Client: The target is a bacterial ABC transporter substrate-binding protein.

Target sequence: MALAMKHIHLCRTVALSCLLAASTTNAGEPTDLVKLTHQRSVELLRNPTLQSEDKERELNDRLRDIQFPVTDVDEMAKRVLATHWNRLTAARRKEFVDAFRGFLEGVNRIPSKHASTTLVLERETIQQDFAEVEGYFYFPMRRDARVIYKLHLVDGKWRIYDWSTWRIESVDNLRAQFNRVIANSSFEGLIKLLREKKELVDKRRAAGK

Starting antibody Fv, numbered sequentially along each chain: VH: EVQLVESGGGLVQPKGSLKLSCAASGFDGGDVFGNWVRQAPGKGLEWVARIGISIIVGVTYYADSVKDRFTISRDDSQSMLYLQMNNLKTEDTAMYYCVRESSDYWGQGTSVTVSS VL: DIQMTQSPASLSASVGETVTITCRASGNIRGYLAWFQQKQGKSPQLLVYNADKLEDGVPSRFSGSGSGTQYSLKINSLQPEDFGSYYCQHDSPSSMTFGGGTKLEIK

Predicted structure:
Amino acid sequence: MALAMKHIHLCRTVALSCLLAASTTNAGEPTDLVKLTHQRSVELLRNPTLQSEDKERELNDRLRDIQFPVTDVDEMAKRVLATHWNRLTAARRKEFVDAFRGFLEGVNRIPSKHASTTLVLERETIQQDFAEVEGYFYFPMRRDARVIYKLHLVDGKWRIYDWSTWRIESVDNLRAQFNRVIANSSFEGLIKLLREKKELVDKRRAAGK
Amino acid sequence: EVQLVESGGGLVQPKGSLKLSCAASGFDGGDVFGNWVRQAPGKGLEWVARIGISIIVGVTYYADSVKDRFTISRDDSQSMLYLQMNNLKTEDTAMYYCVRESSDYWGQGTSVTVSS
Amino acid sequence: DIQMTQSPASLSASVGETVTITCRASGNIRGYLAWFQQKQGKSPQLLVYNADKLEDGVPSRFSGSGSGTQYSLKINSLQPEDFGSYYCQHDSPSSMTFGGGTKLEIK
């Protein structure tokens, strides 16, 4: 979800997201989850007390706290590792998921200087325990970014396990990169790299960057 | 304003090598895809190579026609994209374009002529 | 890999006419399709992205449509500056695929 906002420029005019037209949506729970999560994120991004550079870490931590509870990191991790996942013990799976969560927290930063955008959700499809919600981010004077969210029903609650923006699907992109690391090094090398990436981000936050 | 400037083209004999460069400026935000696309004289557009977003490591992809002869690379600290072309063939004669952020931004092109 | 079949390969038309160029994908591309214009001696320029979204600064006489495997670019009321070559393009994480192109010439 934060990767979807990577190239966002300051948006001065926000159309209300009530202009949804969808062939399969009955204002269902998957669409509502995406919409509410976006609305909460936008409210935080527009909070004037969090706009200074010295508040950037607090802003990003609060955005993480909104976005990660609705994200199925376990399902995402499983899909990112794909066939490698099947060869792992439960303990190794837990080790990977923990490293992967820390990595995602590090790379999903949203600089405080970027404006929020309008999310327009157009379609929802549901097949059994899986859903897709499709729409776009509106950017006045900039190109609209098409988005697709993929959700999985877990314990009666919908959670996001994948998303795509600008034709880049997060799971597929990370799988390709992780497979390259595993091929050139090892699974243990991948774990080390994920942890190093988190440590680098944590150092920058501690230094006030 | 985004600007992409290719360089390094020229006249080269078959089996020779060239290295193309693409300097980027004006991008807001982080990593974007790097691509090379070529166009032979009087022909259509042909994708050559891609290097993906380097969250951990950039993954490279190549058209079958150039695989094992061409190498795409990037230097994000200098905002550069490269194409090392080895064992060149007359069929590689084309205008070569740097294309970033999928196909959103195109340079002016640099001309490569492979001729005896 | 997805292949793009673009038609027609060439097209003659007069100023003020309306023309349509089509692209067919060998598989469902979910609207991940762009249209480019290339004038003689110039780099390609983006006209339409995501099948039907007009790039900023492109005249409204251009429009894109389609879904699944079938896509079209329509140019209403042709102007002298619209003559040149047109390409459709599908972009995936691992490759780009271009249609064969359409040369739009003045009748």

All structures and binding changes here are computed predictions, not measurements.

In the first trial, is light-chain N50->Q an upgrade?

Consultant: No, a large predicted downgrade. Light-chain N50, in CDR-L2, only grazes target D144 and R146. Glutamine offers the same amide on a longer side chain, yet no reliable binding pose emerges. Space may be tight, but such faint contacts do not explain the loss.

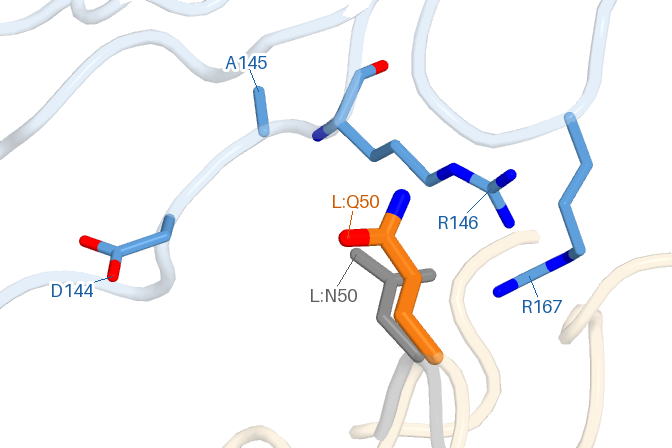
Light-chain N50->Q overlaid on the parent pose, with the old side chain gray, the new one orange, and target D144, R146 and R167 blue. These views use one predicted model apiece and draw its polar contacts as dashes; the description keeps to bonds found in a majority of the models.

Client: Light-chain Y32->D would impair recognition of the target. True?

Consultant: True, predicted recognition is impaired. Light-chain Y32, in CDR-L1, lies against target R146 and R167, whereas the aspartate variant cannot be placed with confidence. An acid might seem suited to two arginines, but they probably favor a broad ring to rest against.

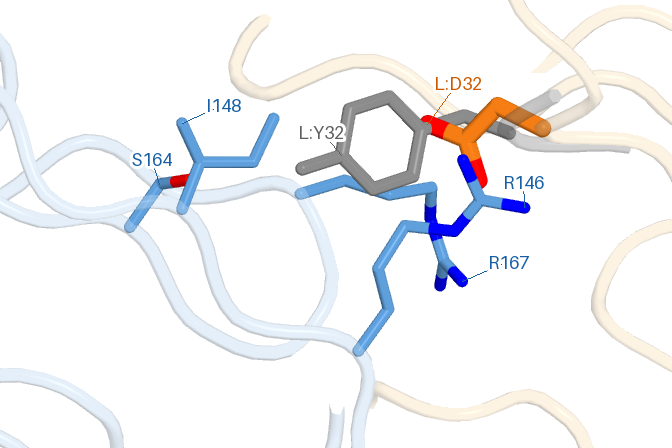
Light-chain Y32->D beside target R146, I148, S164 and R167.

Client: Briefly: heavy-chain V32->I/S54->N/E101->Y with light-chain Y32->L, and binding?

Consultant: The combination is predicted to impair it severely, leaving no dependable pose. In the parent sequence, heavy-chain V32 has no stable contact, while heavy-chain S54 and E101 just brush target Q177 and R167, respectively. Losing the light-chain Y32 ring is a plausible cause, but the four substitutions cannot be separated.

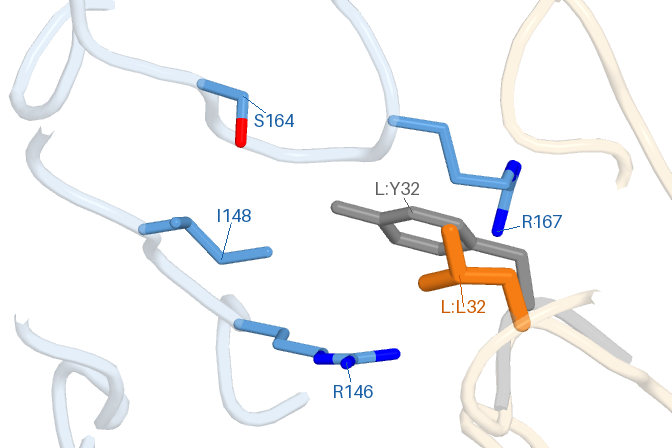
Light-chain Y32->L overlaid on the parent pose, near target R146, I148 and R167.

Client: Explain how heavy-chain D28->S with light-chain N50->P changes binding.

Consultant: It sharply erodes predicted binding, and the pose becomes uncertain. Heavy-chain D28, in CDR-H1, has no persistent target contact, and light-chain N50 has only marginal ones. Proline might distort CDR-L2, though the contacts do not show a cause. The starting design remains the parent sequence.

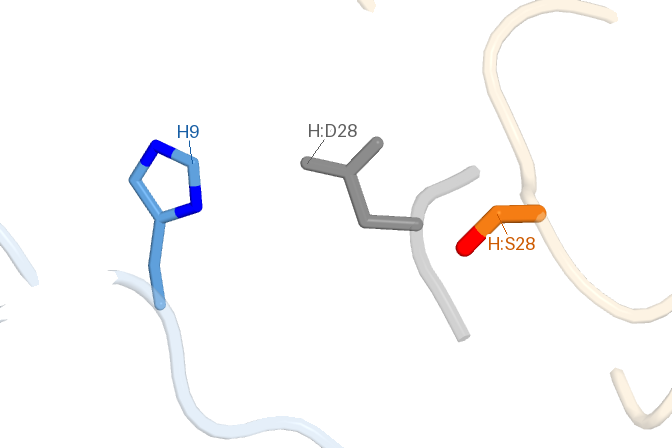
Heavy-chain D28->S overlaid on the parent pose, with target H9.

Client: Is heavy-chain S103->Y an upgrade?

Consultant: Yes, a predicted upgrade, and it enters the parent sequence. Neither serine nor tyrosine steadily touches the target from this CDR-H3 position. The pose shifts, however, and heavy-chain I55 gains hydrophobic packing against target L174. The benefit may therefore be indirect, through how the antibody sits.

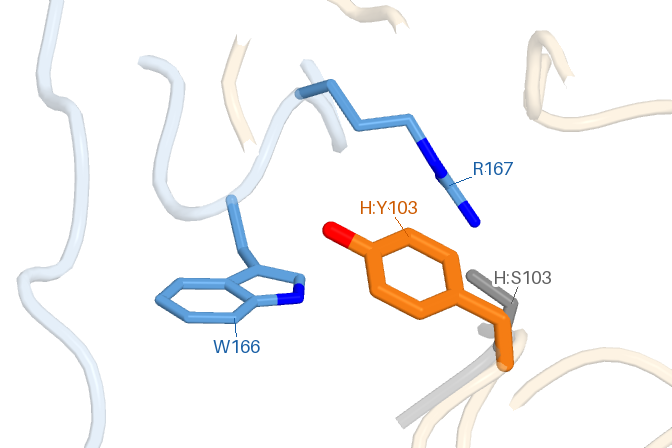
Heavy-chain S103->Y with target W166 and R167.

Client: Light-chain Y32->F would impair recognition. True?

Consultant: True, modelled recognition is greatly impaired. Phenylalanine still rests against target R146 and R167, but the pose moves: heavy-chain V32 and F33 meet target I168, and heavy-chain R50 leaves the similarly charged target R167. These changes do not explain the decline. Since only a hydroxyl is removed, that group appears to matter, although no partner for it is evident.

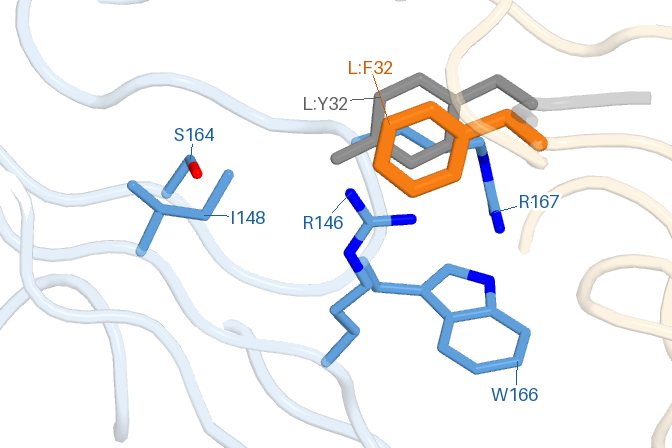
Light-chain Y32->F among target R146, I148, W166 and R167.

Client: Briefly: heavy-chain Y103->L and binding?

Consultant: It is expected to impair binding badly. Heavy-chain Y103 has no steady target contact to lose, yet leucine yields no convincing pose. Perhaps tyrosine supports the shape of CDR-H3 in a way that a branched aliphatic side chain cannot. The tyrosine stays.

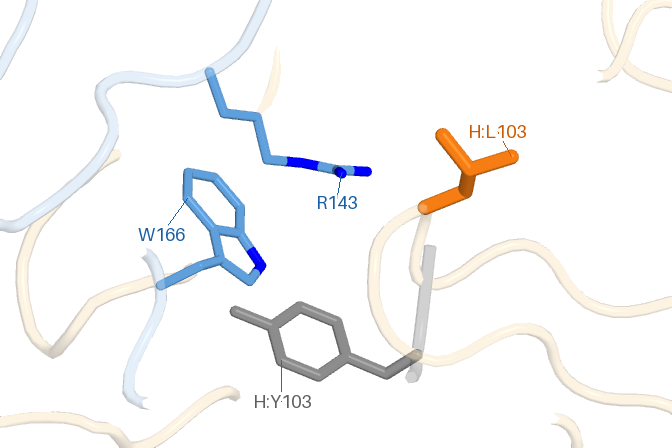
Heavy-chain Y103->L overlaid on the parent pose, with target R143 and W166.

Client: How does light-chain G31->Q/D91->H change binding?

Consultant: It greatly erodes computed binding. Light-chain D91, in CDR-L3, holds target R167 through a salt bridge, packing and a backbone hydrogen bond, while light-chain G31 skims target R146. The variant has no trustworthy pose. Removing the arginine's negative partner is a likely cause, though replacing a flexible glycine could also hurt.

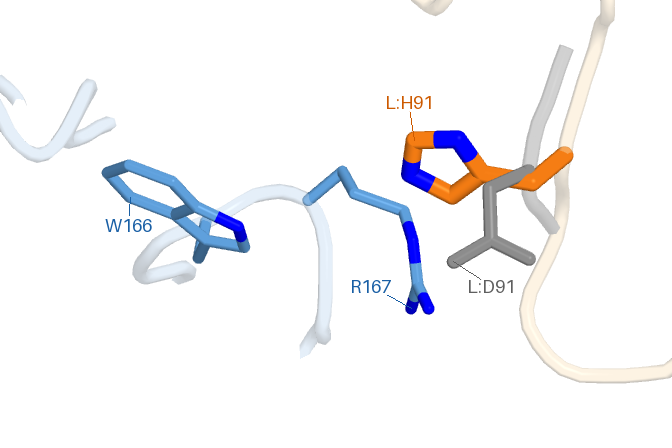
Light-chain D91->H overlaid on the parent pose, beside target W166 and R167.

Client: Is heavy-chain S102->G/D104->F an upgrade?

Consultant: Yes, an upgrade in the predictions, and both substitutions carry forward. Heavy-chain position 104 trades a salt bridge with target R143 for packing against target R143 and W166, both natural partners for an aromatic ring. Glycine gives up the serine's hydrogen bond to target R167, but heavy-chain Y103 now leans on that arginine.

Elsewhere, heavy-chain R50 moves away from target R167, light-chain D91 loses its backbone hydrogen bond there, and light-chain L46 parts from target R143. The new aromatic packing may outweigh the losses, but neither substitution can take sole credit.

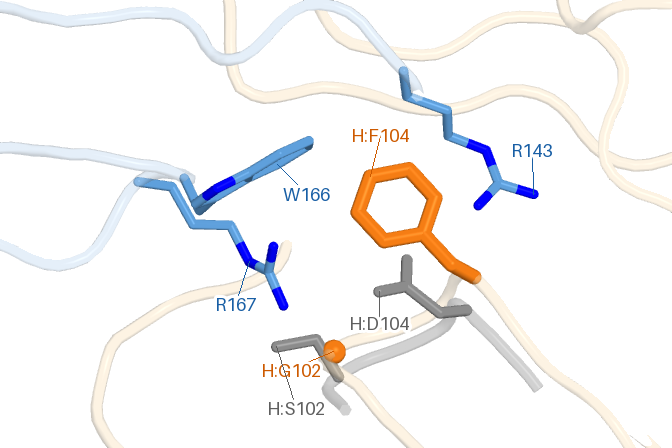
Heavy-chain S102->G/D104->F with target R143, W166 and R167.

Client: Heavy-chain Y103->F with light-chain Y32->F would impair recognition. True?

Consultant: True, predicted recognition falls steeply. Both tyrosines contact target R167 in the parent sequence, and without their hydroxyls no reliable pose is found. The light-chain substitution is already damaging alone, so this trial says little about the heavy-chain hydroxyl.

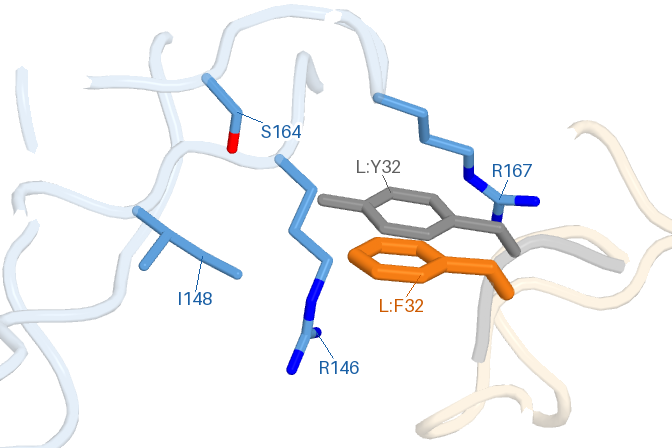
Light-chain Y32->F near target R146, I148, S164 and R167.

Client: Briefly: heavy-chain F104->E with light-chain R30->M/Y32->N/Y49->F, and binding?

Consultant: Modelled binding is severely impaired, with no credible pose. The substitutions remove the heavy-chain ring against target R143 and W166, and the light-chain ring against target R146 and R167. Methionine cannot keep light-chain R30's salt bridge to target E132. Light-chain Y49, a framework residue hydrogen-bonded to the backbone of target D144, also loses its hydroxyl. Any of these could contribute.

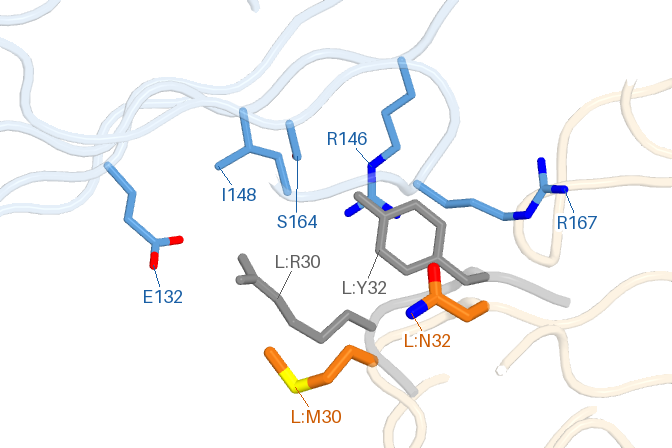
Light-chain R30->M/Y32->N overlaid on the parent pose, with target E132, R146 and R167.

Client: How does heavy-chain V57->A change binding?

Consultant: It erodes predicted binding. This CDR-H2 valine nestles against target Q177, R180 and V181. Alanine keeps the first two contacts and the backbone hydrogen bond to target Q177, but no longer reaches V181.

As the pose shifts, heavy-chain I56 picks up target V181 and L194, and heavy-chain F33 meets target I168, while heavy-chain I55 loses target L174. Valine's extra bulk probably seats the loop better, and it is retained.

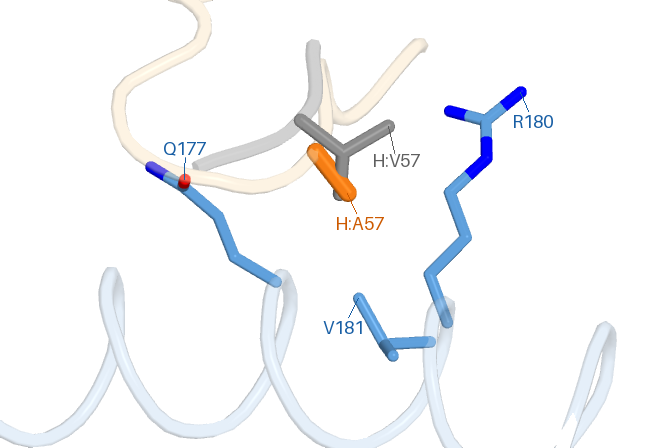
Heavy-chain V57->A beside target Q177, R180 and V181.

Client: Is heavy-chain I53->R/S54->P with light-chain K53->R/P93->L an upgrade?

Consultant: Yes, a computed upgrade, and all four join the parent sequence. Light-chain K53, in CDR-L2, only rests against target Y136. Arginine keeps that contact and adds salt bridges to target E122 and D144 plus a hydrogen bond to target Y138, as its broad guanidinium group can serve several partners.

Light-chain P93 has no steady contact, whereas leucine reaches target I168, D172 and N173. The heavy-chain pair keeps the same backbone hydrogen bond and glancing contact with target Q177. The contacts point toward the light chain, but no substitution is isolated.

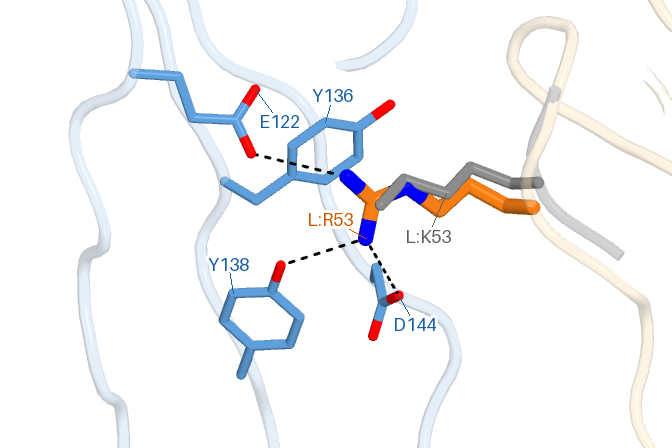
Light-chain K53->R with target E122, Y136, Y138 and D144.

Client: Heavy-chain I55->F/I56->D would impair recognition. True?

Consultant: True, recognition is predicted to suffer greatly. In CDR-H2, heavy-chain I55 fits against target F103 and L174, and heavy-chain I56 against target F178, L193 and L194. The variant cannot be positioned reliably. Burying aspartate in this hydrophobic patch is probably costly, and phenylalanine may add crowding.

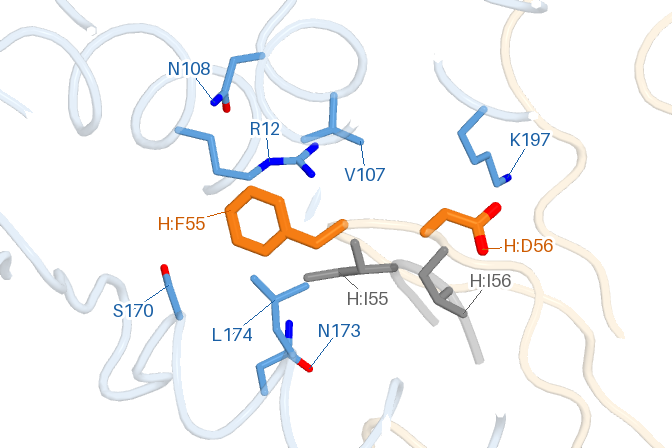
Heavy-chain I55->F/I56->D with target V107, N173, L174 and K197.

Client: Briefly: heavy-chain R53->L with light-chain Y49->P/R53->P/L93->Y, and binding?

Consultant: It strongly impairs predicted binding. Light-chain P49 loses the tyrosine's contacts with target R143 and D144, and light-chain P53 loses the arginine's whole network. Light-chain Y93 keeps only target D172, while heavy-chain L53 preserves the backbone hydrogen bond to target Q177.

Light-chain D91 also loses its salt bridge to target R167. New contacts, including a salt bridge from heavy-chain E101 to target R142, apparently cannot compensate.

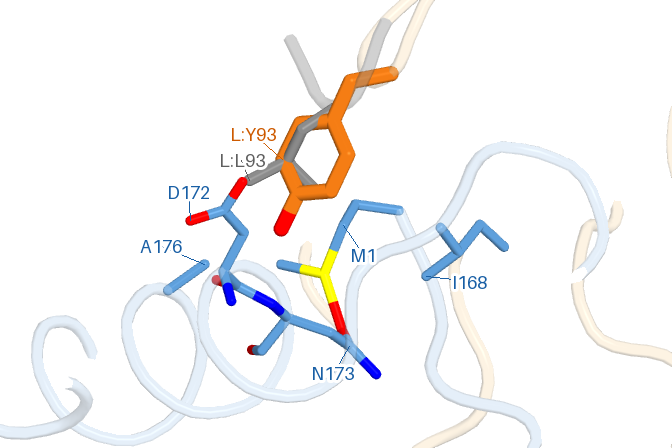
Light-chain L93->Y near target I168, D172, N173 and A176.

Client: Explain briefly how heavy-chain I55->P/Y105->V with light-chain Y49->M/L93->I changes binding.

Consultant: It erodes expected binding by a wide margin. Heavy-chain P55 still meets target F103 and gains target V107 and K197, but loses target L174 and the backbone hydrogen bond to target Q177. Heavy-chain V105 drops a faint contact with target R143.

Light-chain M49 keeps the packing but lacks tyrosine's hydrogen bond to target D144, and light-chain I93 reaches only target N173. Several losses may add up, and the parent sequence stands.

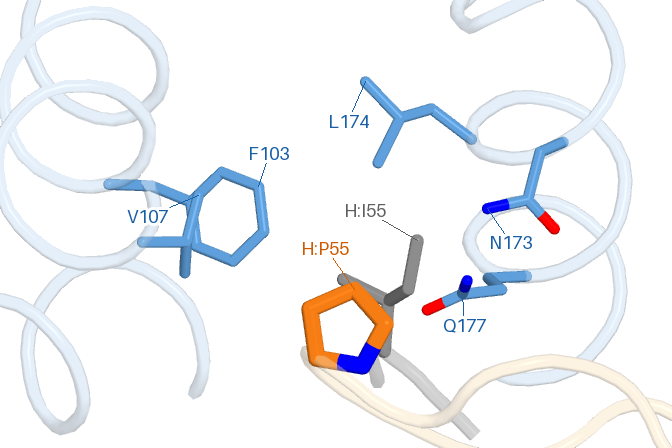
Heavy-chain I55->P with target F103, V107, L174 and Q177.

Client: Which design is best overall?

Consultant: The one carrying heavy-chain I53->R/S54->P/S102->G/S103->Y/D104->F and light-chain K53->R/P93->L. It is predicted to bind far better than the start, with a confidently modelled interface.

Its sequence: VH: EVQLVESGGGLVQPKGSLKLSCAASGFDGGDVFGNWVRQAPGKGLEWVARIGRPIIVGVTYYADSVKDRFTISRDDSQSMLYLQMNNLKTEDTAMYYCVREGYFYWGQGTSVTVSS VL: DIQMTQSPASLSASVGETVTITCRASGNIRGYLAWFQQKQGKSPQLLVYNADRLEDGVPSRFSGSGSGTQYSLKINSLQPEDFGSYYCQHDSLSSMTFGGGTKLEIK

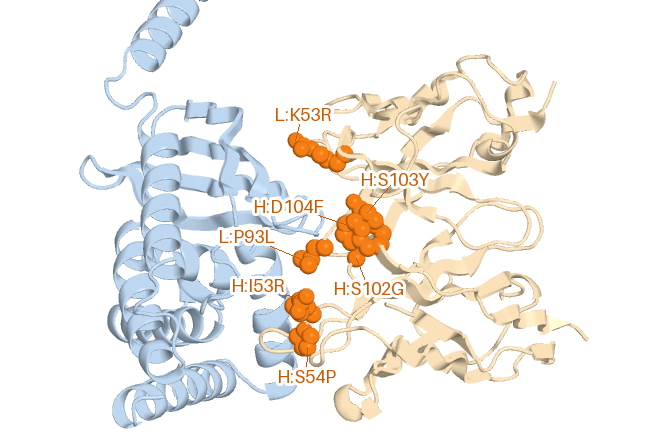
The final complex, with the target pale blue, the binder pale orange and side chains that differ from the start as orange spheres.

Client: What does this target want from a binder?

Consultant: Against the target's helices, the predictions favor branched hydrophobic side chains at heavy-chain I55, I56 and V57, with CDR-H2 backbone hydrogen bonds to target Q177.

Around target R143, R146 and R167, they favor aromatic rings at light-chain Y32 and Y49 and heavy-chain F104, supported by acidic light-chain E55 and D91. Heavy-chain Y103 seems to help indirectly. Light-chain R30 and R53 pair with target acids, and light-chain L93 covers target I168, D172 and N173. Many of these preferences rest on grouped substitutions, so they are less certain than those for light-chain Y32 and heavy-chain V57 and Y103.

The predictions argue against replacing light-chain Y32, even with phenylalanine, lengthening light-chain N50 or shrinking heavy-chain V57. More tentatively, they disfavor an acid at heavy-chain position 56, losing the acid at light-chain position 91, and prolines in or beside CDR-L2.